# Mutating a minibinder against a Pyrodictiaceae exosome protein

The target is an exosome protein from Pyrodictiaceae.

Target sequence: MGMPTRVIRVEIAAHAHATEDVERVEQAVLNIVPEGLRGRVKLETRTVEGHYNNPITRIVARIEGRDAEEFVRGLARRLDEQSRRILAMMLENRYDQRQGKFYLRFSKQDAFLGELRLHDGDDVVHVVITLRGSPSPEKALKALEELGLKA

Starting binder: SSNKKNLSPEEFLELREKYKEQLIKLFNEAEAVLKAEEVDEEKIKEILAEVGEIVDKMRDIGMEGQEPFVIVEAILFLIKKALEKKKKQQQ

All structures and effects on binding described here are a prediction model's estimates, not measurements.

## Round 1: Ile24Leu, Ile71Ser, Ala74Val

How does the binder fare with Ile24Leu in helix 1 and Ile71Ser and Ala74Val in helix 3?

It comes out far behind in the prediction, and the start remains the working design. Originally, binder Ile24 rests against target Gln82, Ile71 against target Ile86, and Ala74 against target Met90. The variant cannot be placed reliably. Serine may give up hydrophobic contact and valine may crowd the methionine, but neither effect is isolated.

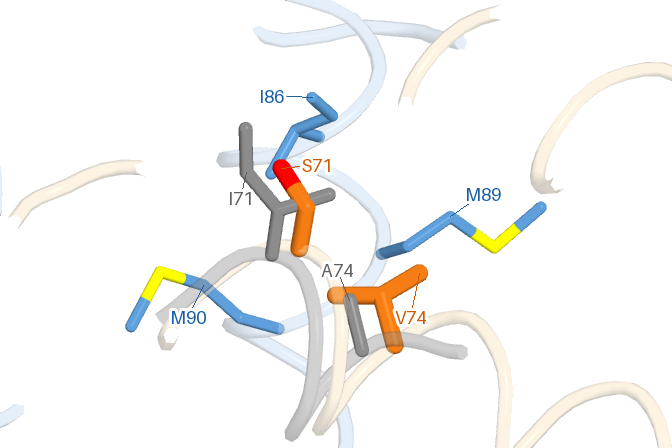
Ala74Val and Ile71Ser beside target Ile86, Met89 and Met90, with old side chains gray, new ones orange and target residues blue. Only one of the repeated predictions is pictured each time, with dashes for its possible hydrogen bonds; the text follows the consensus of the predictions, so the two can differ.

## Round 2: Phe77Lys

What happens when Phe77Lys trades a ring in helix 3 for a flexible, positive side chain?

Predicted affinity increases, and the working design takes Lys77. Like phenylalanine, lysine lies against target Met89, Glu92 and Asn93, but it adds a salt bridge to Glu92 and a hydrogen bond to Asn93. Its hydrocarbon stem and charged tip probably suit this mixed surface. Binder Ala74 and Lys81 also gain contact with target Met89.

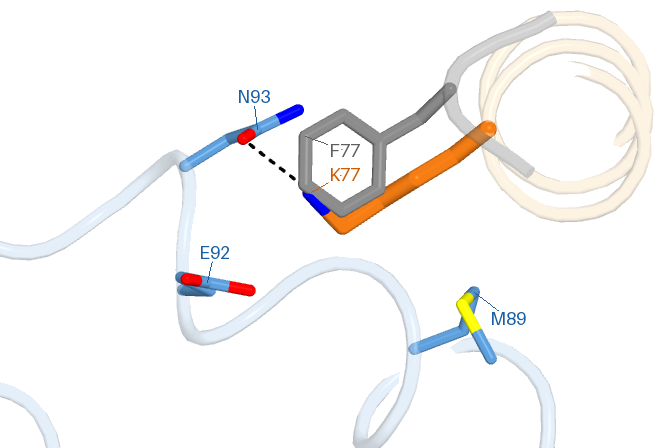
Phe77Lys with target Met89, Glu92 and Asn93.

## Round 3: Phe27Asp, Gln66Leu, Ile71Val

What comes of Phe27Asp in helix 1, Gln66Leu in the loop before helix 3, and Ile71Val within helix 3?

The combination is computed to be strongly unfavorable and is dropped. Binder Phe27 had covered target Arg85, Ile86 and Met89, while Gln66 touched target His119 and Ile71 met target Ile86. No trustworthy bound arrangement emerges afterward. A carboxylate facing that largely hydrophobic patch is a plausible cause, though the other mutations may contribute.

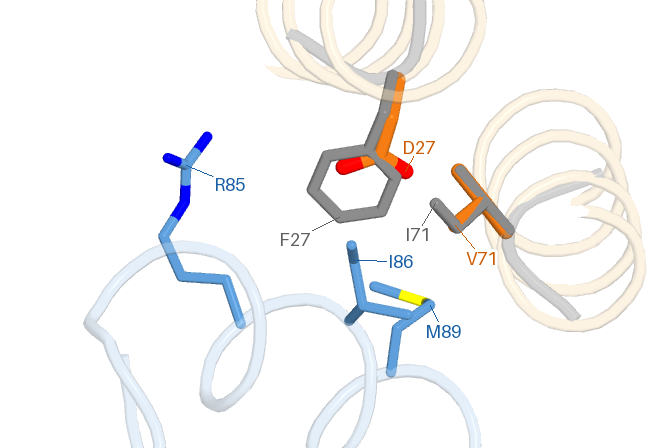
Phe27Asp and Ile71Val, overlaid on the earlier pose, near target Arg85, Ile86 and Met89.

## Round 4: Gln66Arg

How does the design respond when Gln66Arg adds a positive charge to the loop?

It underperforms badly in silico, so Gln66 stays. Both side chains touch target His119, but the variant loses the hydrogen bond from the binder's Gly65 backbone to that histidine. This suggests a disturbed loop, though it may not explain so large a drop.

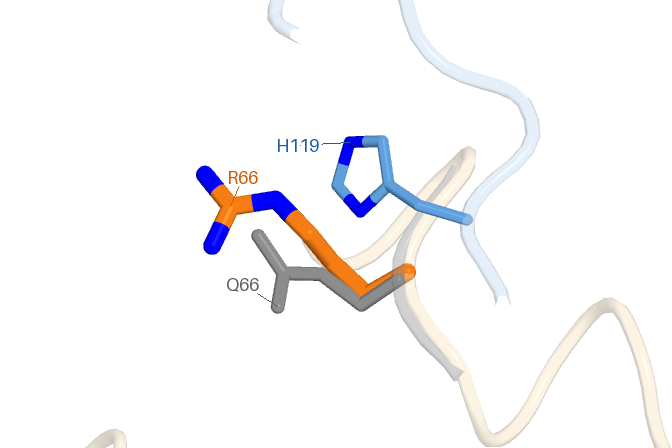
Gln66Arg next to target His119.

## Round 5: Gln66Glu, Lys77Leu

What if Gln66Glu makes the loop more acidic while Lys77Leu removes a charge from helix 3?

The pair comes out ahead in the prediction, and both enter the working design. Leu77 gives up lysine's polar bonds and nestles against target Met89, Met90 and Asn93, where the methionines plausibly favor an aliphatic partner. Glu66 keeps the contact with target His119, despite sitting near the target's similarly charged Asp110. The gain cannot be assigned to either mutation alone.

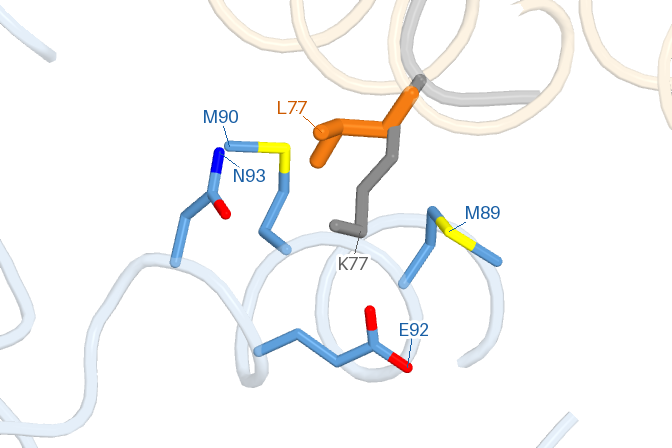
Lys77Leu among target Met89, Met90, Glu92 and Asn93.

## Round 6: Glu17Ile, Glu73Phe, Leu77Ala

Where do Glu17Ile in helix 1 and Glu73Phe and Leu77Ala in helix 3 leave the binder?

It is inferior by the score, and none is kept. Ile17 loses glutamate's faint contact with target Arg117. Binder Glu73 had touched target Met90 and formed a salt bridge with target Arg94, whereas Phe73 only grazes target Asp120. Ala77 reaches just Met89 of leucine's target partners. Since binder Ala74 also loses target Met90, uncovering that methionine may be the cost.

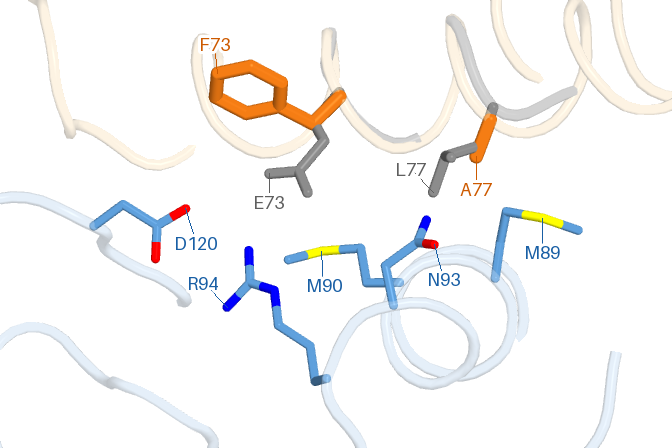
Leu77Ala and Glu73Phe with target Met89, Met90, Asn93, Arg94 and Asp120.

## Round 7: Glu73Tyr

What does an aromatic side chain do here on its own, as Glu73Tyr?

Predicted affinity is essentially unchanged, and Glu73 stays. Tyrosine still leans on target Met90, but loses both the salt bridge to target Arg94 and the like-charge encounter with target Asp120. The lost attraction and the relieved repulsion may roughly cancel.

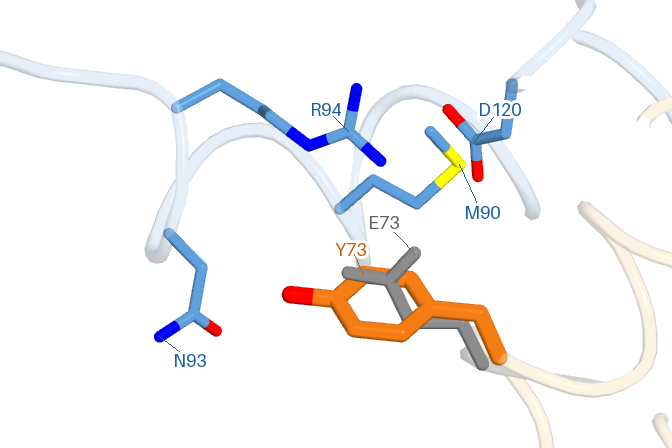
Glu73Tyr amid target Met90, Asn93, Arg94 and Asp120.

## Round 8: Leu23Ala, Lys35Glu, Glu73Lys

What follows from Leu23Ala and Lys35Glu in helix 1, together with the charge reversal Glu73Lys?

This variant outperforms the working design in silico and replaces it. Lys73 keeps contact with target Met90 and forms a salt bridge with target Asp120, while target Arg94 becomes its like-charged neighbor. Asp120 may be the more useful partner. Binder positions 23 and 35 make no lasting target contact before or after, but they could act through the fold or overall charge, so the credit remains shared.

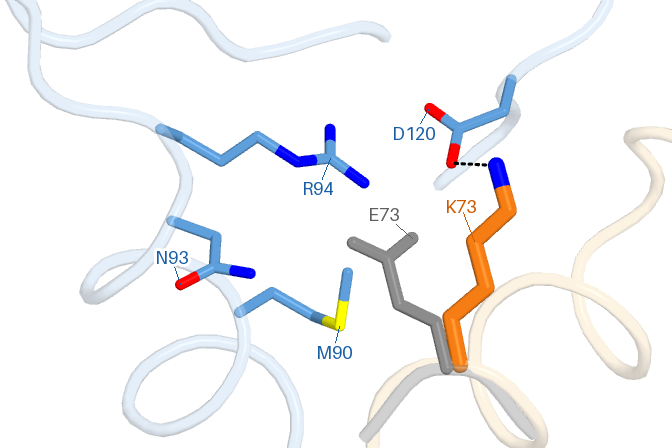
Glu73Lys amid target Met90, Asn93, Arg94 and Asp120.

## Round 9: Lys20Thr

Does it matter if Lys20Thr takes a positive charge off helix 1?

The two designs are about level in the prediction, so Lys20 remains. Lysine sits near the target's positive Arg117, while threonine has no stable target contact. Any repulsion may be weak, or its relief may be offset by binder Leu77 losing touch with target Met90.

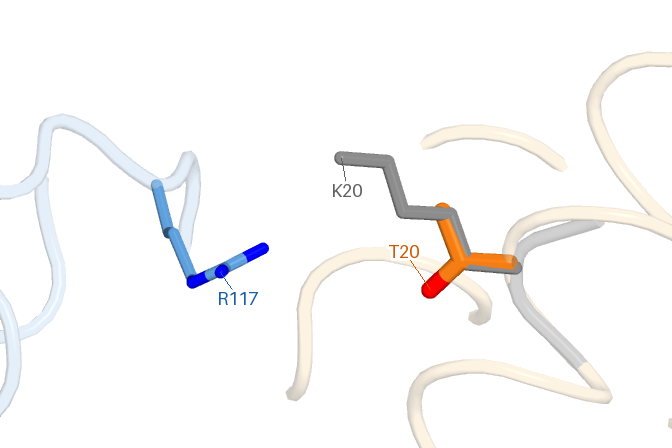
Lys20Thr near target Arg117.

## Round 10: Glu66Val, Glu67Ala

What is the effect of removing neighboring acids, through Glu66Val and Glu67Ala, where the loop meets helix 3?

Predicted affinity decreases sharply, and both glutamates stay. Binder Glu67 had lain along target Arg117 and formed a salt bridge with it, whereas alanine merely brushes target Leu118. Val66 retains only a trace of the contact with target His119. The lost salt bridge is a likely contributor, though this round does not isolate it.

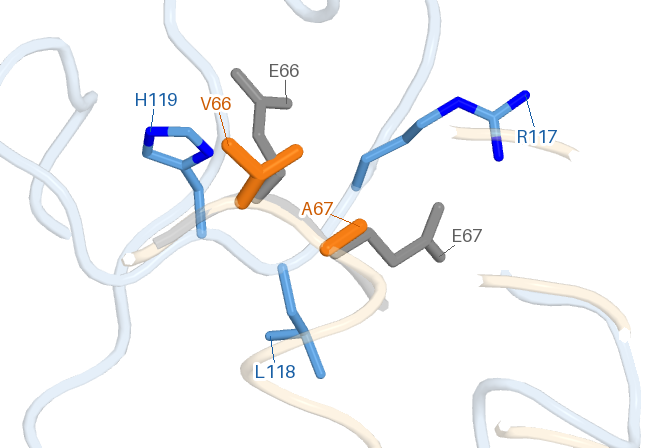
Glu66Val and Glu67Ala beside target Arg117, Leu118 and His119.

## Round 11: Glu67Asp, Val70Glu, Ala74His

How do Glu67Asp, Val70Glu and Ala74His, along one face of helix 3, affect the design?

The result is far inferior by the score and is discarded. In the working design, Glu67 pairs with target Arg117, Val70 fits among target Met90, Leu118, His119 and Asp120, and Ala74 sits against target Met89 and Met90. The variant has no dependable pose to inspect. Plausibly, aspartate falls short, glutamate buries a charge near an acid, and histidine is too bulky.

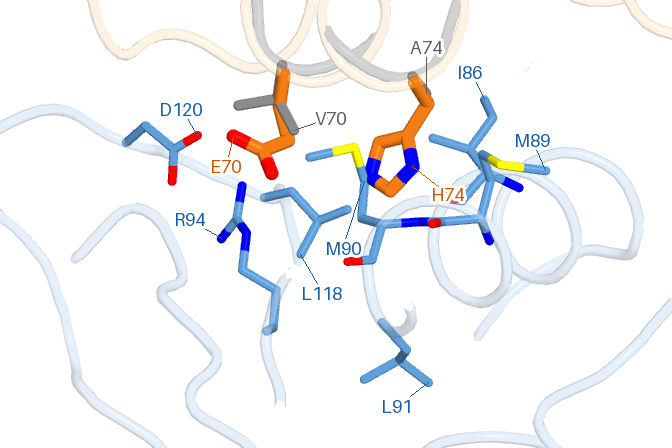
Val70Glu and Ala74His, overlaid on the earlier pose, with target residues including Met89, Met90, Leu118 and Asp120.

## Round 12: Glu31Lys, Gly65Val, Ala74Leu

What results from Glu31Lys in helix 1, Gly65Val in the loop and Ala74Leu in helix 3?

The variant falls well behind in the prediction and is set aside. Lys31 loses glutamate's salt bridge to target Arg85. Val65 lacks glycine's backbone hydrogen bonds to target His119 and Asp120 and only skims target Asp122. Leu74 loses the target methionines that alanine touched. The whole binder shifts, perhaps because the larger residues do not fit, although the charge reversal could also matter.

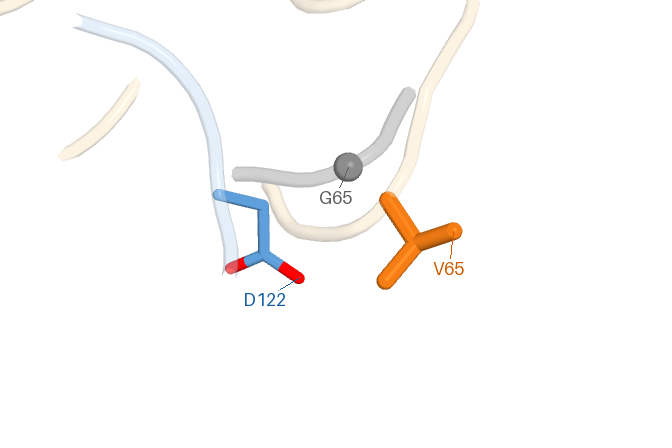
Gly65Val near target Asp122, with the old binder overlaid on the new pose.

## Round 13: Glu66Arg

What does arginine do in the loop now, introduced as Glu66Arg?

It is computed to be roughly neutral, and Glu66 is retained. Arginine keeps the contact with target His119 and removes the like-charge approach to target Asp110, while binder Gly65 again loses its hydrogen bond to His119. That same loss accompanies a large drop in round 4, so it cannot explain both outcomes. The residue being replaced and the surrounding sequence differ, and either may matter.

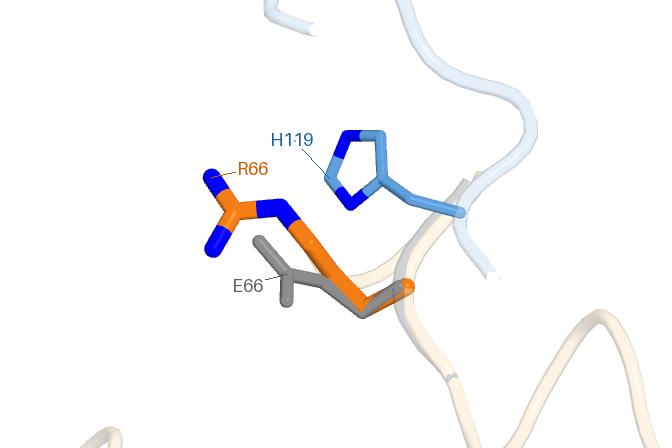
Glu66Arg next to target His119.

## Round 14: Asn28Ser, Glu67Gln, Leu77Phe

How does Asn28Ser in helix 1 combine with Glu67Gln and Leu77Phe in helix 3?

Together they underperform by a wide margin in silico, and none is adopted. Ser28 loses asparagine's hydrogen bonds to target Gln82 and Arg85. Gln67 hydrogen-bonds to target Arg117 and, backbone to backbone, to target Leu118, but cannot form a salt bridge. Phe77 touches target Glu92 in place of Met90, and neighboring binder residues lose methionine contacts. Weaker polar anchoring and looser packing may both contribute.

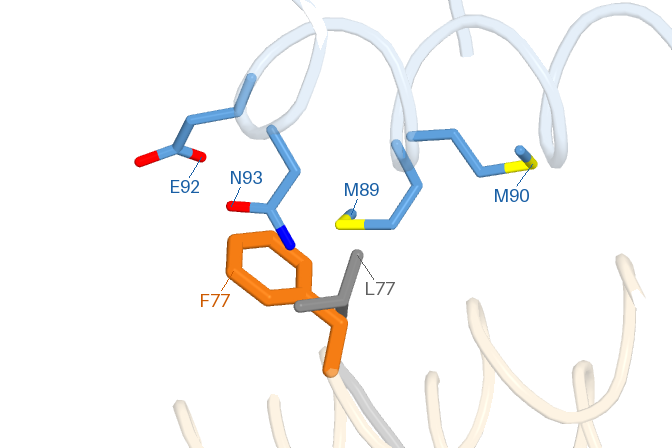
Leu77Phe with target Met89, Glu92 and Asn93.

## Round 15: Leu78Lys

What happens when Leu78Lys replaces a hydrophobic residue in helix 3 with a charged one?

Predicted affinity decreases, so Leu78 stays. Lysine still touches target Met89, but finds no salt bridge, unlike Lys77 in round 2. Some contacts appear elsewhere, yet binder Phe27 loses target Met89, Asn28 loses target Gln82 and Lys73 loses target Met90. An unpaired charge here probably unsettles the surrounding fit.

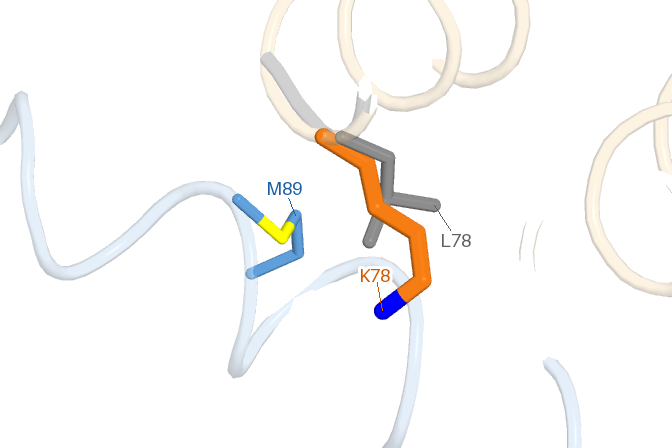
Leu78Lys beside target Met89.

## Round 16: Glu31Gln, Glu67Thr

How do neutral polar residues compare with acids when Glu31Gln and Glu67Thr are made together?

They are computed to be highly unfavorable, and the acids remain. Gln31 reduces the salt bridge with target Arg85 to a hydrogen bond. Thr67 leaves target Arg117 and bonds to the backbone of target Leu118. Neutral hydrogen bonds seem a poor substitute for charge pairing at one or both sites.

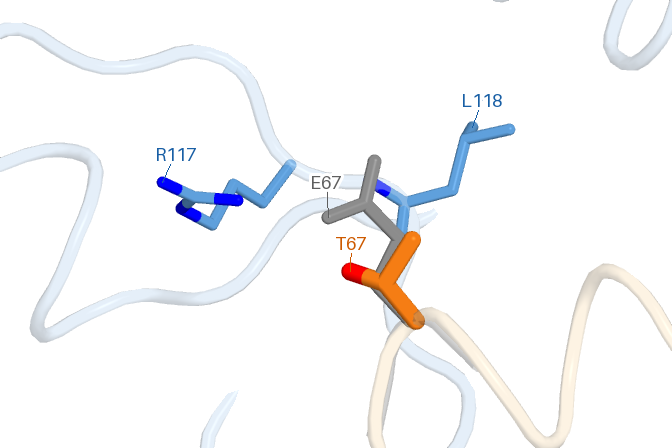
Glu67Thr with target Arg117 and Leu118.

## Round 17: Glu67Lys

What does the lone charge reversal Glu67Lys do?

It puts the variant far behind in the prediction, and Glu67 is kept. Lysine still lies along target Arg117 and gains a hydrogen bond to target Ser83, but the salt bridge is gone. This isolated mutation supports the inference that losing the Glu67 salt bridge also contributes to the drops in rounds 10, 14 and 16.

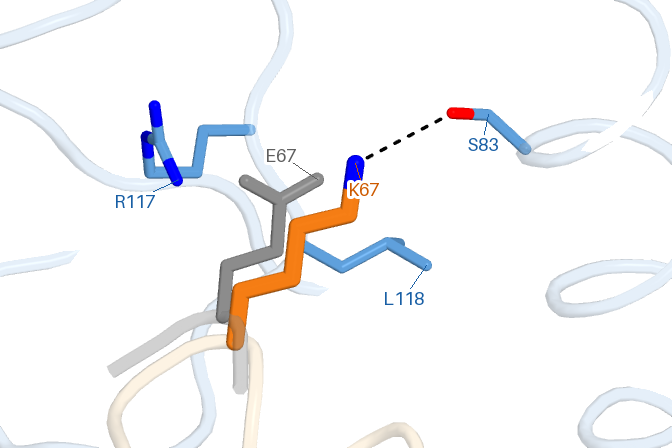
Glu67Lys with target Ser83, Arg117 and Leu118.

## Round 18: Arg16Ala, Phe27Tyr

What comes of trimming one helix 1 side chain with Arg16Ala and adding a hydroxyl to another with Phe27Tyr?

Predicted affinity decreases greatly, leaving the working design unchanged. Ala16 loses arginine's salt bridge to target Asp110, along with its like-charge approach to target Arg117. Tyr27 keeps target Ile86 and Met89 but no longer covers Arg85. Either mutation, or both, could be responsible.

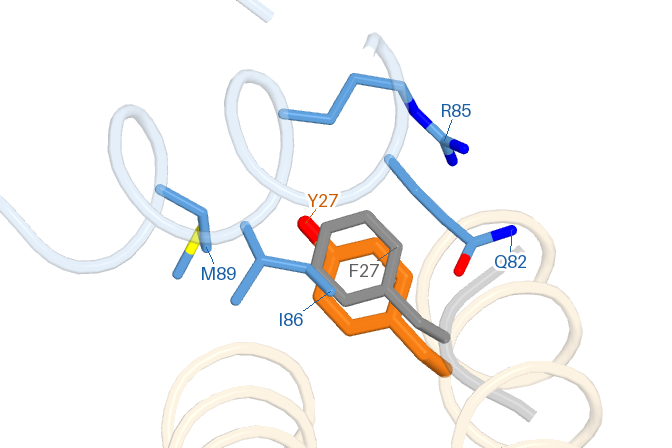
Phe27Tyr among target Gln82, Arg85, Ile86 and Met89.

## What this target wants from a binder

The best design overall is the one from round 8. It carries Leu23Ala, Lys35Glu, Gln66Glu, Glu73Lys and Phe77Leu, is far superior to the start by the score, and has a confidently predicted interface.

Final binder: SSNKKNLSPEEFLELREKYKEQAIKLFNEAEAVLEAEEVDEEKIKEILAEVGEIVDKMRDIGMEGEEPFVIVKAILLLIKKALEKKKKQQQ

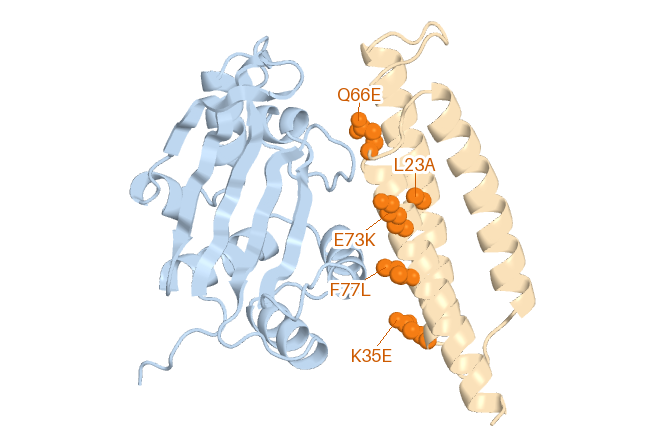
The whole final complex, with the target pale blue, the binder pale orange and side chains that differ from the start as orange spheres.

The predictions favor a hydrophobic center over target Ile86, Met89 and Met90, supplied by the binder's aromatic Phe27, aliphatic Val70, Ile71, Leu77 and Leu78, and small Ala74. At binder position 77, lysine is also preferred to phenylalanine.

Around that center, they favor complementary charges: binder Glu67 with target Arg117, Glu31 with target Arg85, Arg16 with target Asp110, and Lys73 with target Asp120. Glu67 has the firmest support, since the case for the others rests on combined mutations. The modelled interface also uses binder Asn28 and the Gly65 backbone for hydrogen bonds, and pairs binder Lys81 with target Glu92. Binder position 20 tolerates threonine, while the effect of arginine at 66 depends on context.

The predictions disfavor replacing Glu67 or placing an unpaired charge in the hydrophobic center. With less certainty, they also argue against enlarging Gly65 or Ala74 and against leaving target Met90 uncovered.